# Changing a helical minibinder against HupH

The starting design was a 66-residue helical minibinder, lying with its second and third helices against the hydrogenase expression protein HupH from Pseudomonadota. Every structure and outcome here was computed, and none was tested at the bench.

Target sequence: MSDSGVDALRSCLDIPVIGPGQTSMLCAMMMGNKFSIITMWKSWFHLYDKNIKNLGIKDKVASIRSINVKPDNQSLLAGKEEEIFPLLLKAAQSAVENDGADVIILGSTTMHQSHAYLTKNLNVPVINPGPLTYKMAETMIDAGLAHSKNAYPGSPVPKYDLFGAMMDAARKADR

Starting binder sequence: SELEKLLEKIRKDTPDNPVLRLELLVILTLKTKDEDDRRQIYRQIIKAIIDVSDYEEQIAYEKENN

Co-folded model of the target and the binder:
């Protein structure tokens, strides 16, 4: 959800490059006035802050809520649906009722299996960032869109330095 | 197709390294002229960007549990 490396790739490629973080937030602002992010783990909050700051959309964020359930071996659904989905729903309901959210964003693409449950039990839109990003990417290519050369000028840096910078960003996020 | 075989090889050679997979896909895009082929590679680039996002979440989780 931090969209690491996307800006560098926009300077390197002649096709639209998008990530799930920015795509979901921009789409949420088309679907409603304020959105909340519902996530599994509190340490993931910093992954959202970069996009919120860079887009200048702090006033469009109602809240970021976490259920703080440990992702067991990175499987969110290995028999835990009875425990996890109601907790996600409770957090999302509180975001709608108490924080002023009229759109919910799932805070990780790994949470995709909760989308149907939350959509069924909420009366606000629920954004599933993974599938949305694929659909938006296809739409942007079909519309003939490309990134501005003024915003993303061609990089004088060799490609290996570009990927080195992406690796360094990932290591810093580890801290 | 030849492209499909190459994309499969890239996946097999980078099973736990989505950053390297993304690098290889970018290089492949820059060397590919056919628009339909570029569209197929593009879908894999979007998947790799998502996989890097999941990798960052994994690292953040593991750091807290050490």
């Amino acid at each position: 959800m931090s969209d690491s490396g996307v800006d560098a790739l926009r300077s390197c490629l002649d096709i639209p490059v998008i990530g799930p973080g920015q795509t979901s937030m921009l789409c949420a602002m088309m679907m409603g006035n304020k959105f909340s992010i519902i996530t599994m783990w509190k340490s993931w909050f910093h992954l959202y802050d970069k996009n919120i700051k860079n887009l200048g959309i702090k006033d469009k964020v109602a809240s970021i809520r976490s259920i703080n359930v440990k992702p067991d071996n990175q499987s969110l659904l290995a028999g835990k649906e009875e425990e996890i989905f109601p907790l996600l729903l409770k957090a999302a309901q509180s975001a709608v009722e108490n924080d002023g959210a009229d759109v919910i964003i799932l805070g990780s693409t790994t949470m995709h299996q909760s989308h149907a449950y939350l959509t069924k039990n909420l009366n606000v839109p629920v954004i599933n960032p993974g599938p949305l990003t694929y659909k938006m990417a296809e739409t942007m290519i079909d519309a003939g869109l490309a990134h501005s050369k003024n915003a993303y000028p061609g990089s004088p840096v060799p490609k290996y330095d570009l990927f080195g910078a992406m690796m360094d960003a990932a290591r810093k996020a580890d801290r | 197709s030849e492209l499909e075989k190459l994309l499969e090889k890239i996946r097999k050679d980078t099973p736990d390294n989505p950053v390297l997979r993304l690098e290889l896909l970018v290089i492949l895009t820059l060397k590919t002229k056919d628009e339909d082929d570029r569209r197929q590679i593009y879908r894999q680039i979007i998947k790799a960007i998502i996989d890097v996002s999941d990798y960052e979440e994994q690292i953040a989780y593991e750091k807290e549990n050490n």

The binder's second helix covered target L9, L13 and F163. Its long third helix began with salt bridges from R38 and R39 to target D14, E138 and D142. It then laid Y42, I46 and I50 along a largely hydrophobic stretch including target I15, P16, Y134 and A137, and ended beside target W41 and W44. Each round altered the running best, which was initially this design.

## Round 1: Y42F

With Y42F installed, the binder was predicted to be equivalent to the start. The tyrosine had packed against target I15, P16, A137 and I141 and hydrogen-bonded to the P16 backbone. Phenylalanine kept the packing without the bond, suggesting that the ring mattered more than the hydroxyl. The change was not kept.

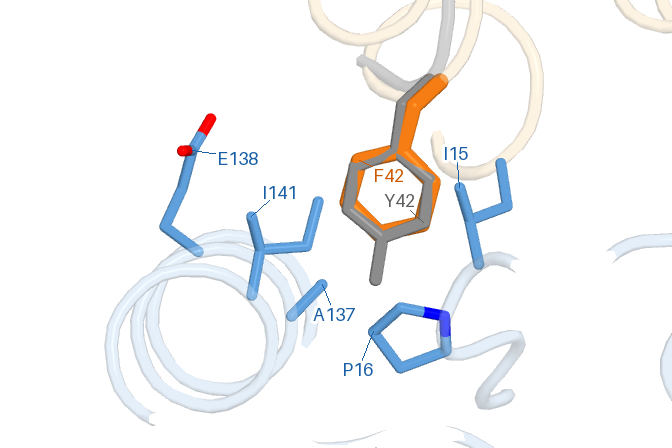
Y42F beside target I15, P16, A137, E138 and I141, with the old side chain gray, the new one orange and target residues blue. Only one of the repeated predictions is pictured each time, with dashes for its possible hydrogen bonds; the text counts only contacts that most of the models share.

## Round 2: A60I

A60I improved predicted binding and became the running best. Alanine had only grazed target S43, W44 and H46, whereas isoleucine packed against these and target L47, probably filling space that a methyl group left open. Binder S53 and E57 also gained hydrogen bonds to the target's N-terminal backbone, while binder I49 lost target V6.

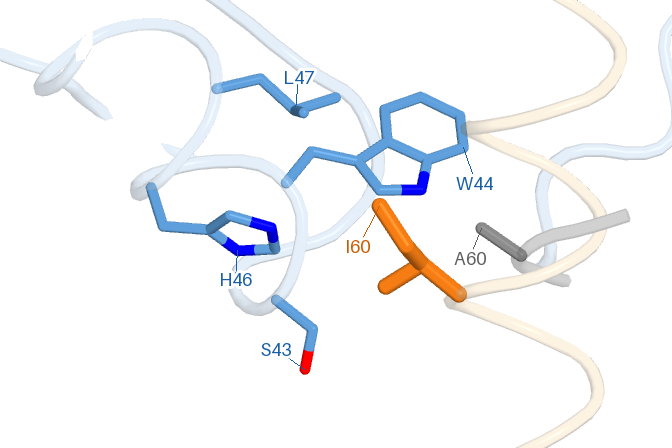
A60I with target S43, W44, H46 and L47.

## Round 3: Y42F

Y42F was examined again, now alongside I60, and modelled binding was essentially unaffected. As before, the ring held its place against target I15, P16, A137 and I141, and the bond to the P16 backbone went. Tyrosine stayed.

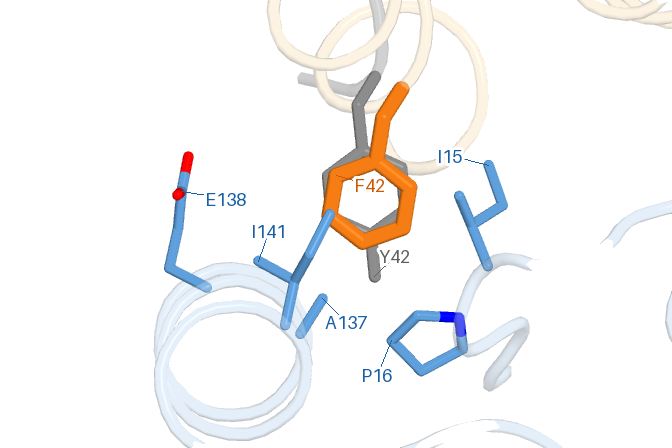
Y42F with target I15, P16, A137, E138 and I141.

## Round 4: T29F

With T29F, the design was predicted to be a superior binder, and the change was carried forward. Threonine had touched target L13; phenylalanine reached I15 as well. A larger nonpolar side chain plausibly covered these aliphatic residues better. Binder I50 also picked up target T133.

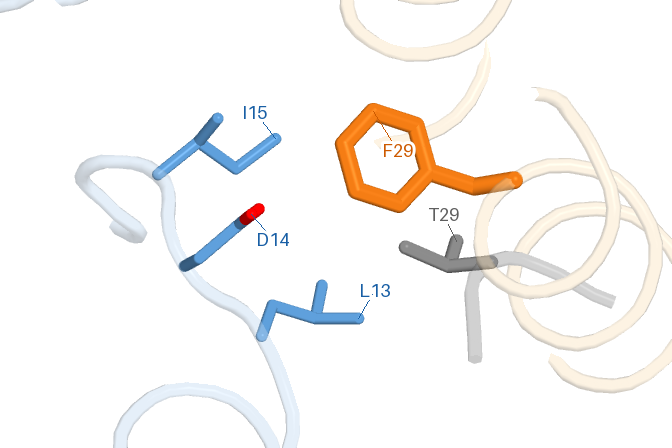
T29F with target L13, D14 and I15.

## Round 5: E57M

E57M did essentially nothing to predicted binding and was not kept. Glutamate had hydrogen-bonded to target S108 and the M1 backbone. Methionine packed against both instead, retaining the packing and main-chain bond with target W44. Nonpolar contact seems to have roughly repaid the lost hydrogen bonds.

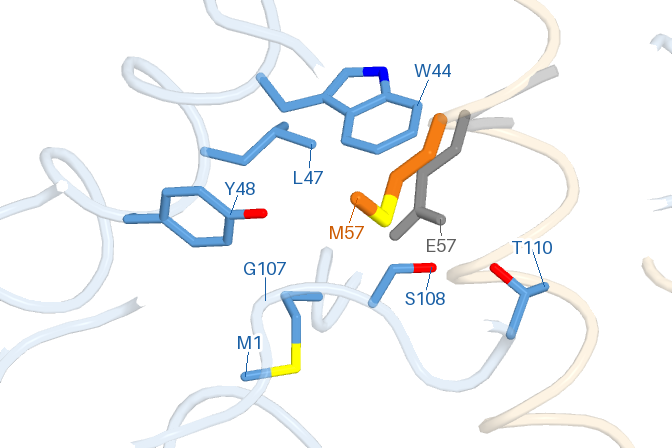
E57M with target M1, W44, L47, Y48, G107, S108 and T110.

## Round 6: D54Q, Y55E, E56T and K63Y

D54Q, Y55E, E56T and K63Y went in together, and computed binding was diminished. Q54 preserved the aspartate's contacts with target T109 and T110, E55 only brushed target R171, and position 63 still had no steady partner. T56 packed on target S2 but lacked the glutamate's hydrogen bonds to S2 and S4. That loss may have mattered, but binder F29 also lost target L13, and no single change could be blamed. All were discarded.

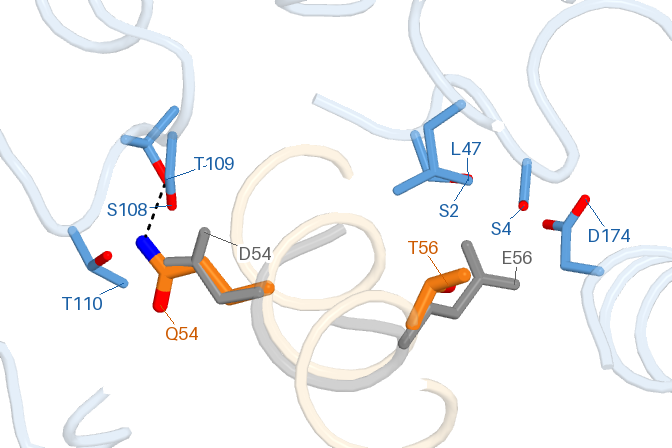
D54Q and E56T with target S2, S4, L47, S108, T109, T110 and D174.

## Round 7: Y61D

Y61D gave what was predicted to be an inferior binder and was dropped. Tyrosine had packed against target W41, K70 and P71. Aspartate kept P71 and gained packing and a hydrogen bond with target W44, but lost W41 and K70, while binder E57 lost its main-chain bond to W44. A short carboxylate was probably a poor substitute for a broad aromatic face.

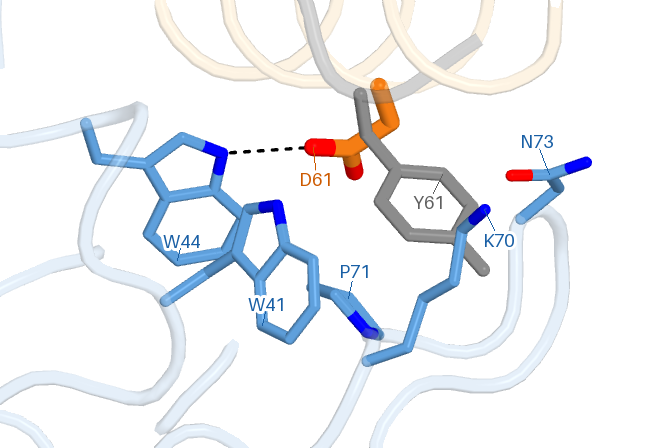
Y61D with target W41, W44, K70, P71 and N73.

## Round 8: I60Y

I60Y reduced predicted binding relative to the running best. Tyrosine still reached target H46 and L47 but gave up S43 and W44, suggesting that a long, flat ring fitted this site less well than a compact branched chain. Isoleucine stayed.

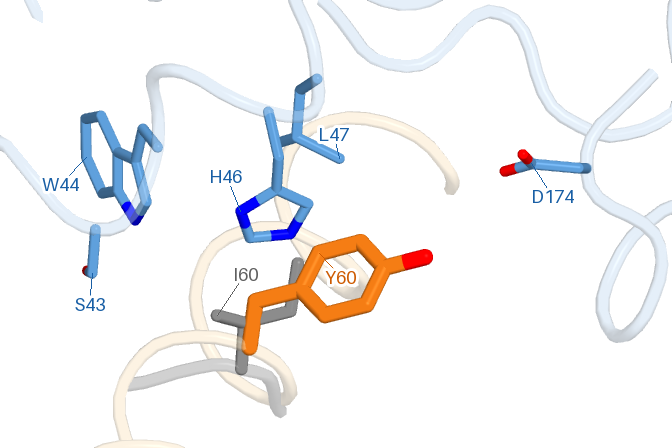
I60Y with target S43, W44, H46, L47 and D174.

## Round 9: E57Y

When E57Y was examined, modelled binding fell, so it was set aside. Tyrosine packed against target M1, W44, L47, G107 and S108 and hydrogen-bonded to Y48 and the G107 backbone. However, the glutamate's bonds to M1, W44 and S108 disappeared, as did binder S53's bond to target S2. Since flexible methionine had been tolerated, the rigid ring may have disturbed the local fit despite its wider reach.

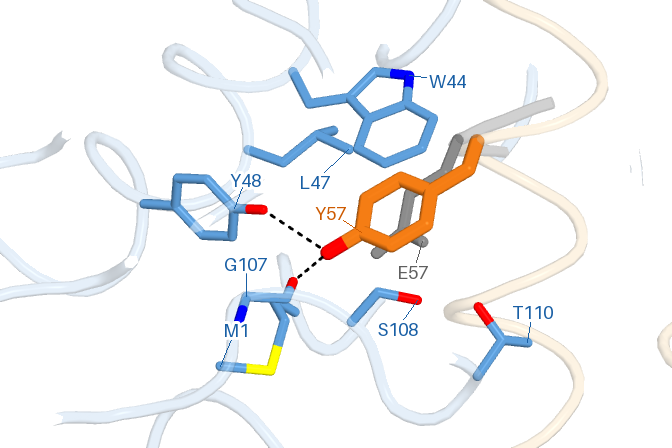
E57Y with target M1, W44, L47, Y48, G107, S108 and T110.

## Round 10: I45L

With I45L, the binder was expected to be equivalent to the running best, and the change was not adopted. Either isomer only skimmed target L13, so moving the branch point presumably had little to act on.

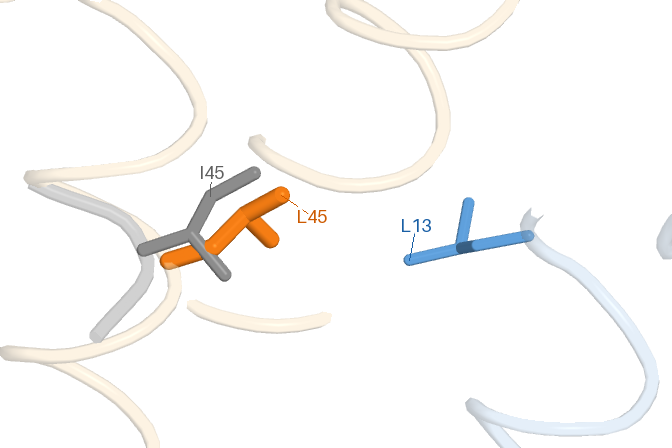
I45L with target L13.

## Round 11: I27M

I27M made essentially no difference to predicted binding. Isoleucine had packed on target Y160, and methionine rested on neighboring K159 instead, apparently an even exchange. Isoleucine was retained.

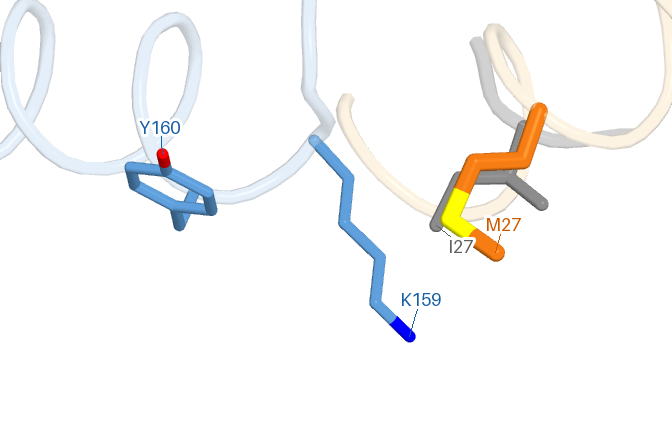
I27M with target K159 and Y160.

## Round 12: L30I

L30I was examined, and computed binding was about the same. Both side chains packed on target L13, which seemed to accept either aliphatic shape. The running best kept leucine.

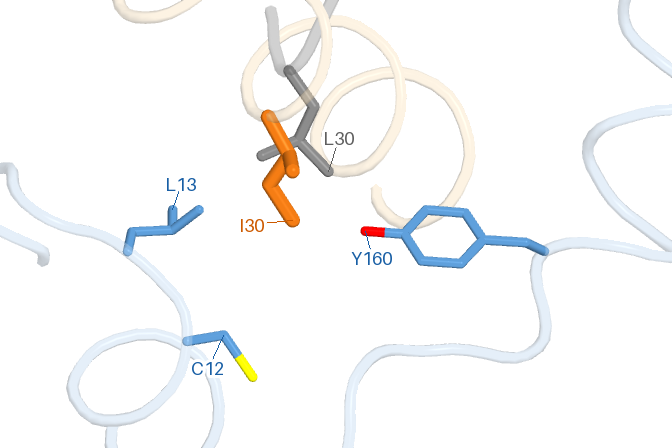
L30I with target C12, L13 and Y160.

## Round 13: L22M, I27R, L30R and E57D

With L22M, I27R, L30R and E57D installed, the design was predicted to be a far inferior binder, and it shifted on the target. M22 still packed on target L9, but R27 lost target Y160 and only grazed F163. R30 traded packing on target L13 for a hydrogen bond to the C12 backbone. D57 kept target W44 and S108 but lost the bond to M1. Putting arginines on a hydrophobic face was a plausible cause, though neither was tested alone. None of the changes was kept.

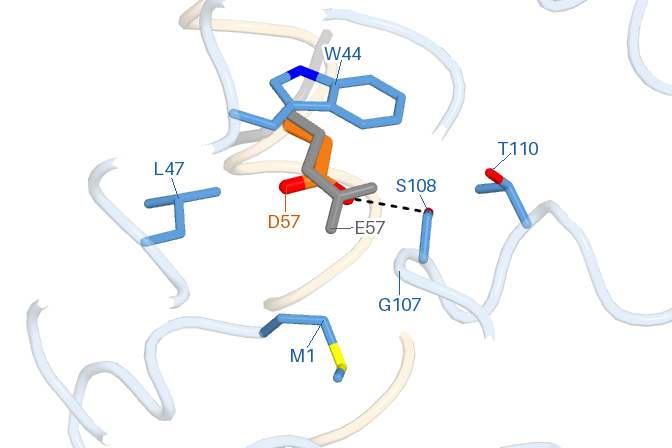
E57D with target M1, W44, L47, G107, S108 and T110.

## Round 14: L22Y

L22Y reduced predicted binding and was discarded. Tyrosine packed on target L9 just as leucine had, and binder I49 regained target V6, so the contacts did not explain the decline. The ring may simply have been too bulky here.

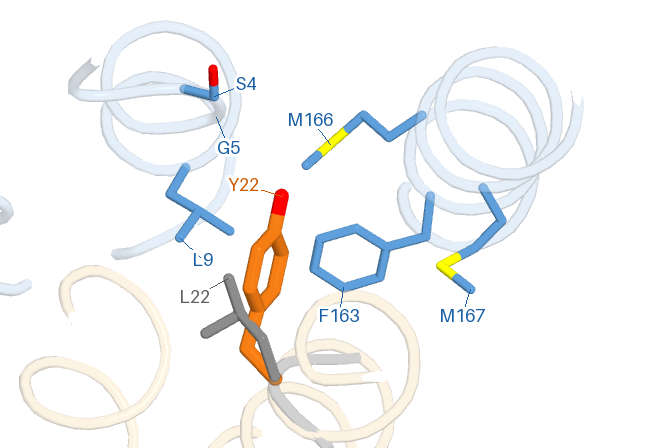
L22Y with target S4, G5, L9, F163, M166 and M167.

## Round 15: I60A

The reversion I60A was examined, and modelled binding was diminished. Packing against target S43, W44, H46 and L47 shrank to a glancing touch on H46, and binder S53 lost its bond to the target S2 backbone. This mirrored round 2 and supported the idea that the site needed filling. Isoleucine stayed.

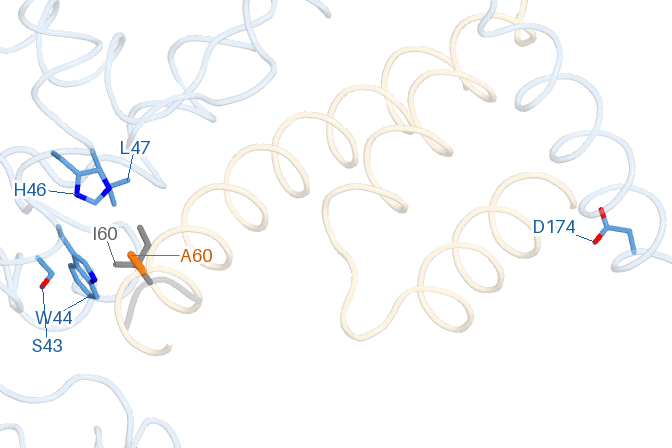
I60A with target S43, W44, H46, L47 and D174.

## Round 16: I27L

With I27L, the design was predicted to bind about as well as the running best, which stood. Leucine lost target Y160 and found no steady replacement. As with methionine, giving up that contact appeared to cost little.

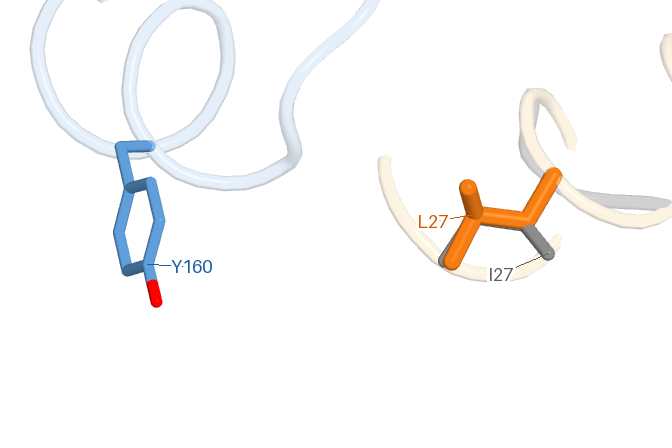
I27L with target Y160.

## Round 17: Y42F

Y42F, now in a binder carrying both I60 and F29, improved predicted binding and was carried forward. Phenylalanine again lost the bond to target P16 and kept the ring's packing, this time adding target E138. Binder R43, E56 and E57 gained packing on target Y134, S2 and S108 respectively, while binder I50 lost target P20 and Y134. F29, the only sequence difference from round 3, also touched target I15, so the rings may have worked together. After two neutral results, that remained a tentative reading.

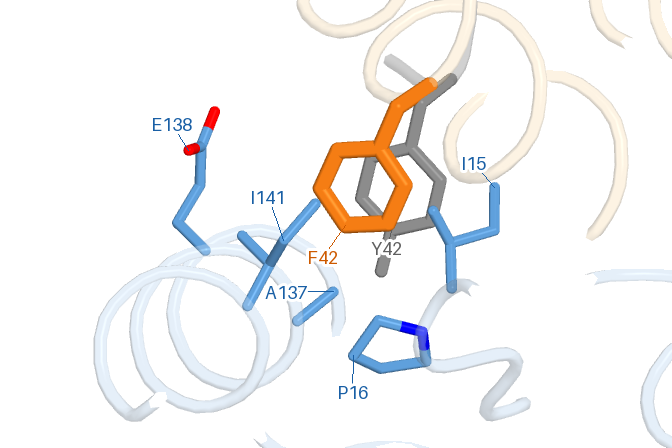
Y42F with target I15, P16, A137, E138 and I141.

## Round 18: L20I, E23L, K47L and E57M

L20I, E23L, K47L and E57M were examined together. Predicted binding was enhanced, and the set was kept. Position 20, previously without a steady partner, packed on target A170. L23 packed on target M166 and M167, where glutamate had only brushed M166. Binder L47 kept the lysine's contact with target Y134, and M57 again gave up side-chain hydrogen bonds while packing on target M1, W44 and S108. Better hydrophobic coverage was a reasonable explanation, but no change could be credited individually, and E57M alone had been neutral earlier.

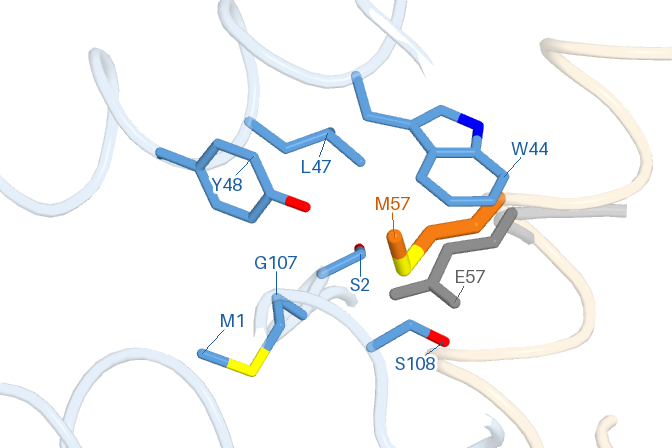
E57M with target M1, S2, W44, L47, Y48, G107 and S108.

## The resulting design

The best design overall carried L20I, E23L, T29F, Y42F, K47L, E57M and A60I. It was predicted to bind far better than the start, with a confidently modelled interface.

Final binder sequence: SELEKLLEKIRKDTPDNPVIRLLLLVILFLKTKDEDDRRQIFRQIILAIIDVSDYEMQIIYEKENN

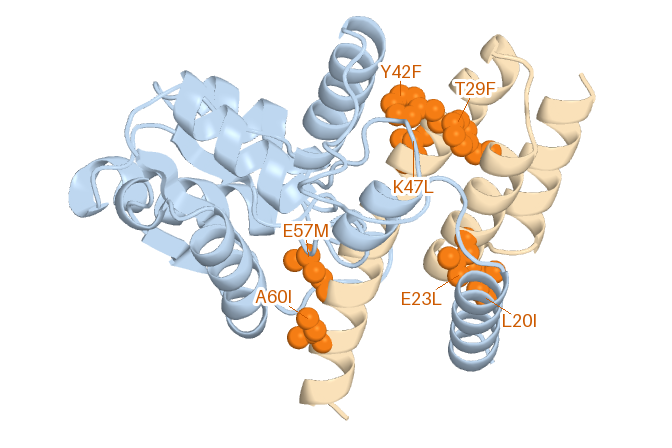
The final complex, with the target pale blue, the binder pale orange and side chains that differ from the start as orange spheres.

## What HupH wants from a binder

The predictions favored nonpolar coverage with side chains sized to each site. The clearest case was binder position 60, where isoleucine suited the surface around target W44, H46 and L47 better than alanine or tyrosine. They also favored phenylalanine at 29 over target L13 and I15, tyrosine at 61 against target W41, K70 and P71, and leucine at 22 on target L9. Position 42 carried a ring throughout, with phenylalanine preferred only once F29 was present. Position 57 accepted glutamate or methionine, and nonpolar residues at 20, 23, 47 and 57 helped as a group. Conservative swaps at 27, 30 and 45 made little difference.

Binder I46, I49 and I50 supplied the central packing, flanked by salt bridges from R38, R39 and R43 to target D14, E138 and D142, and by hydrogen bonds from S53, D54, E56 and E64. These persisted in the final model, although none was varied alone.

The predictions argued against tyrosine at 22, 57 or 60, alanine at 60, aspartate at 61 and, less certainly, arginines on the second helix's hydrophobic face. They favored a close fit over simply adding bulk or hydrogen bonds.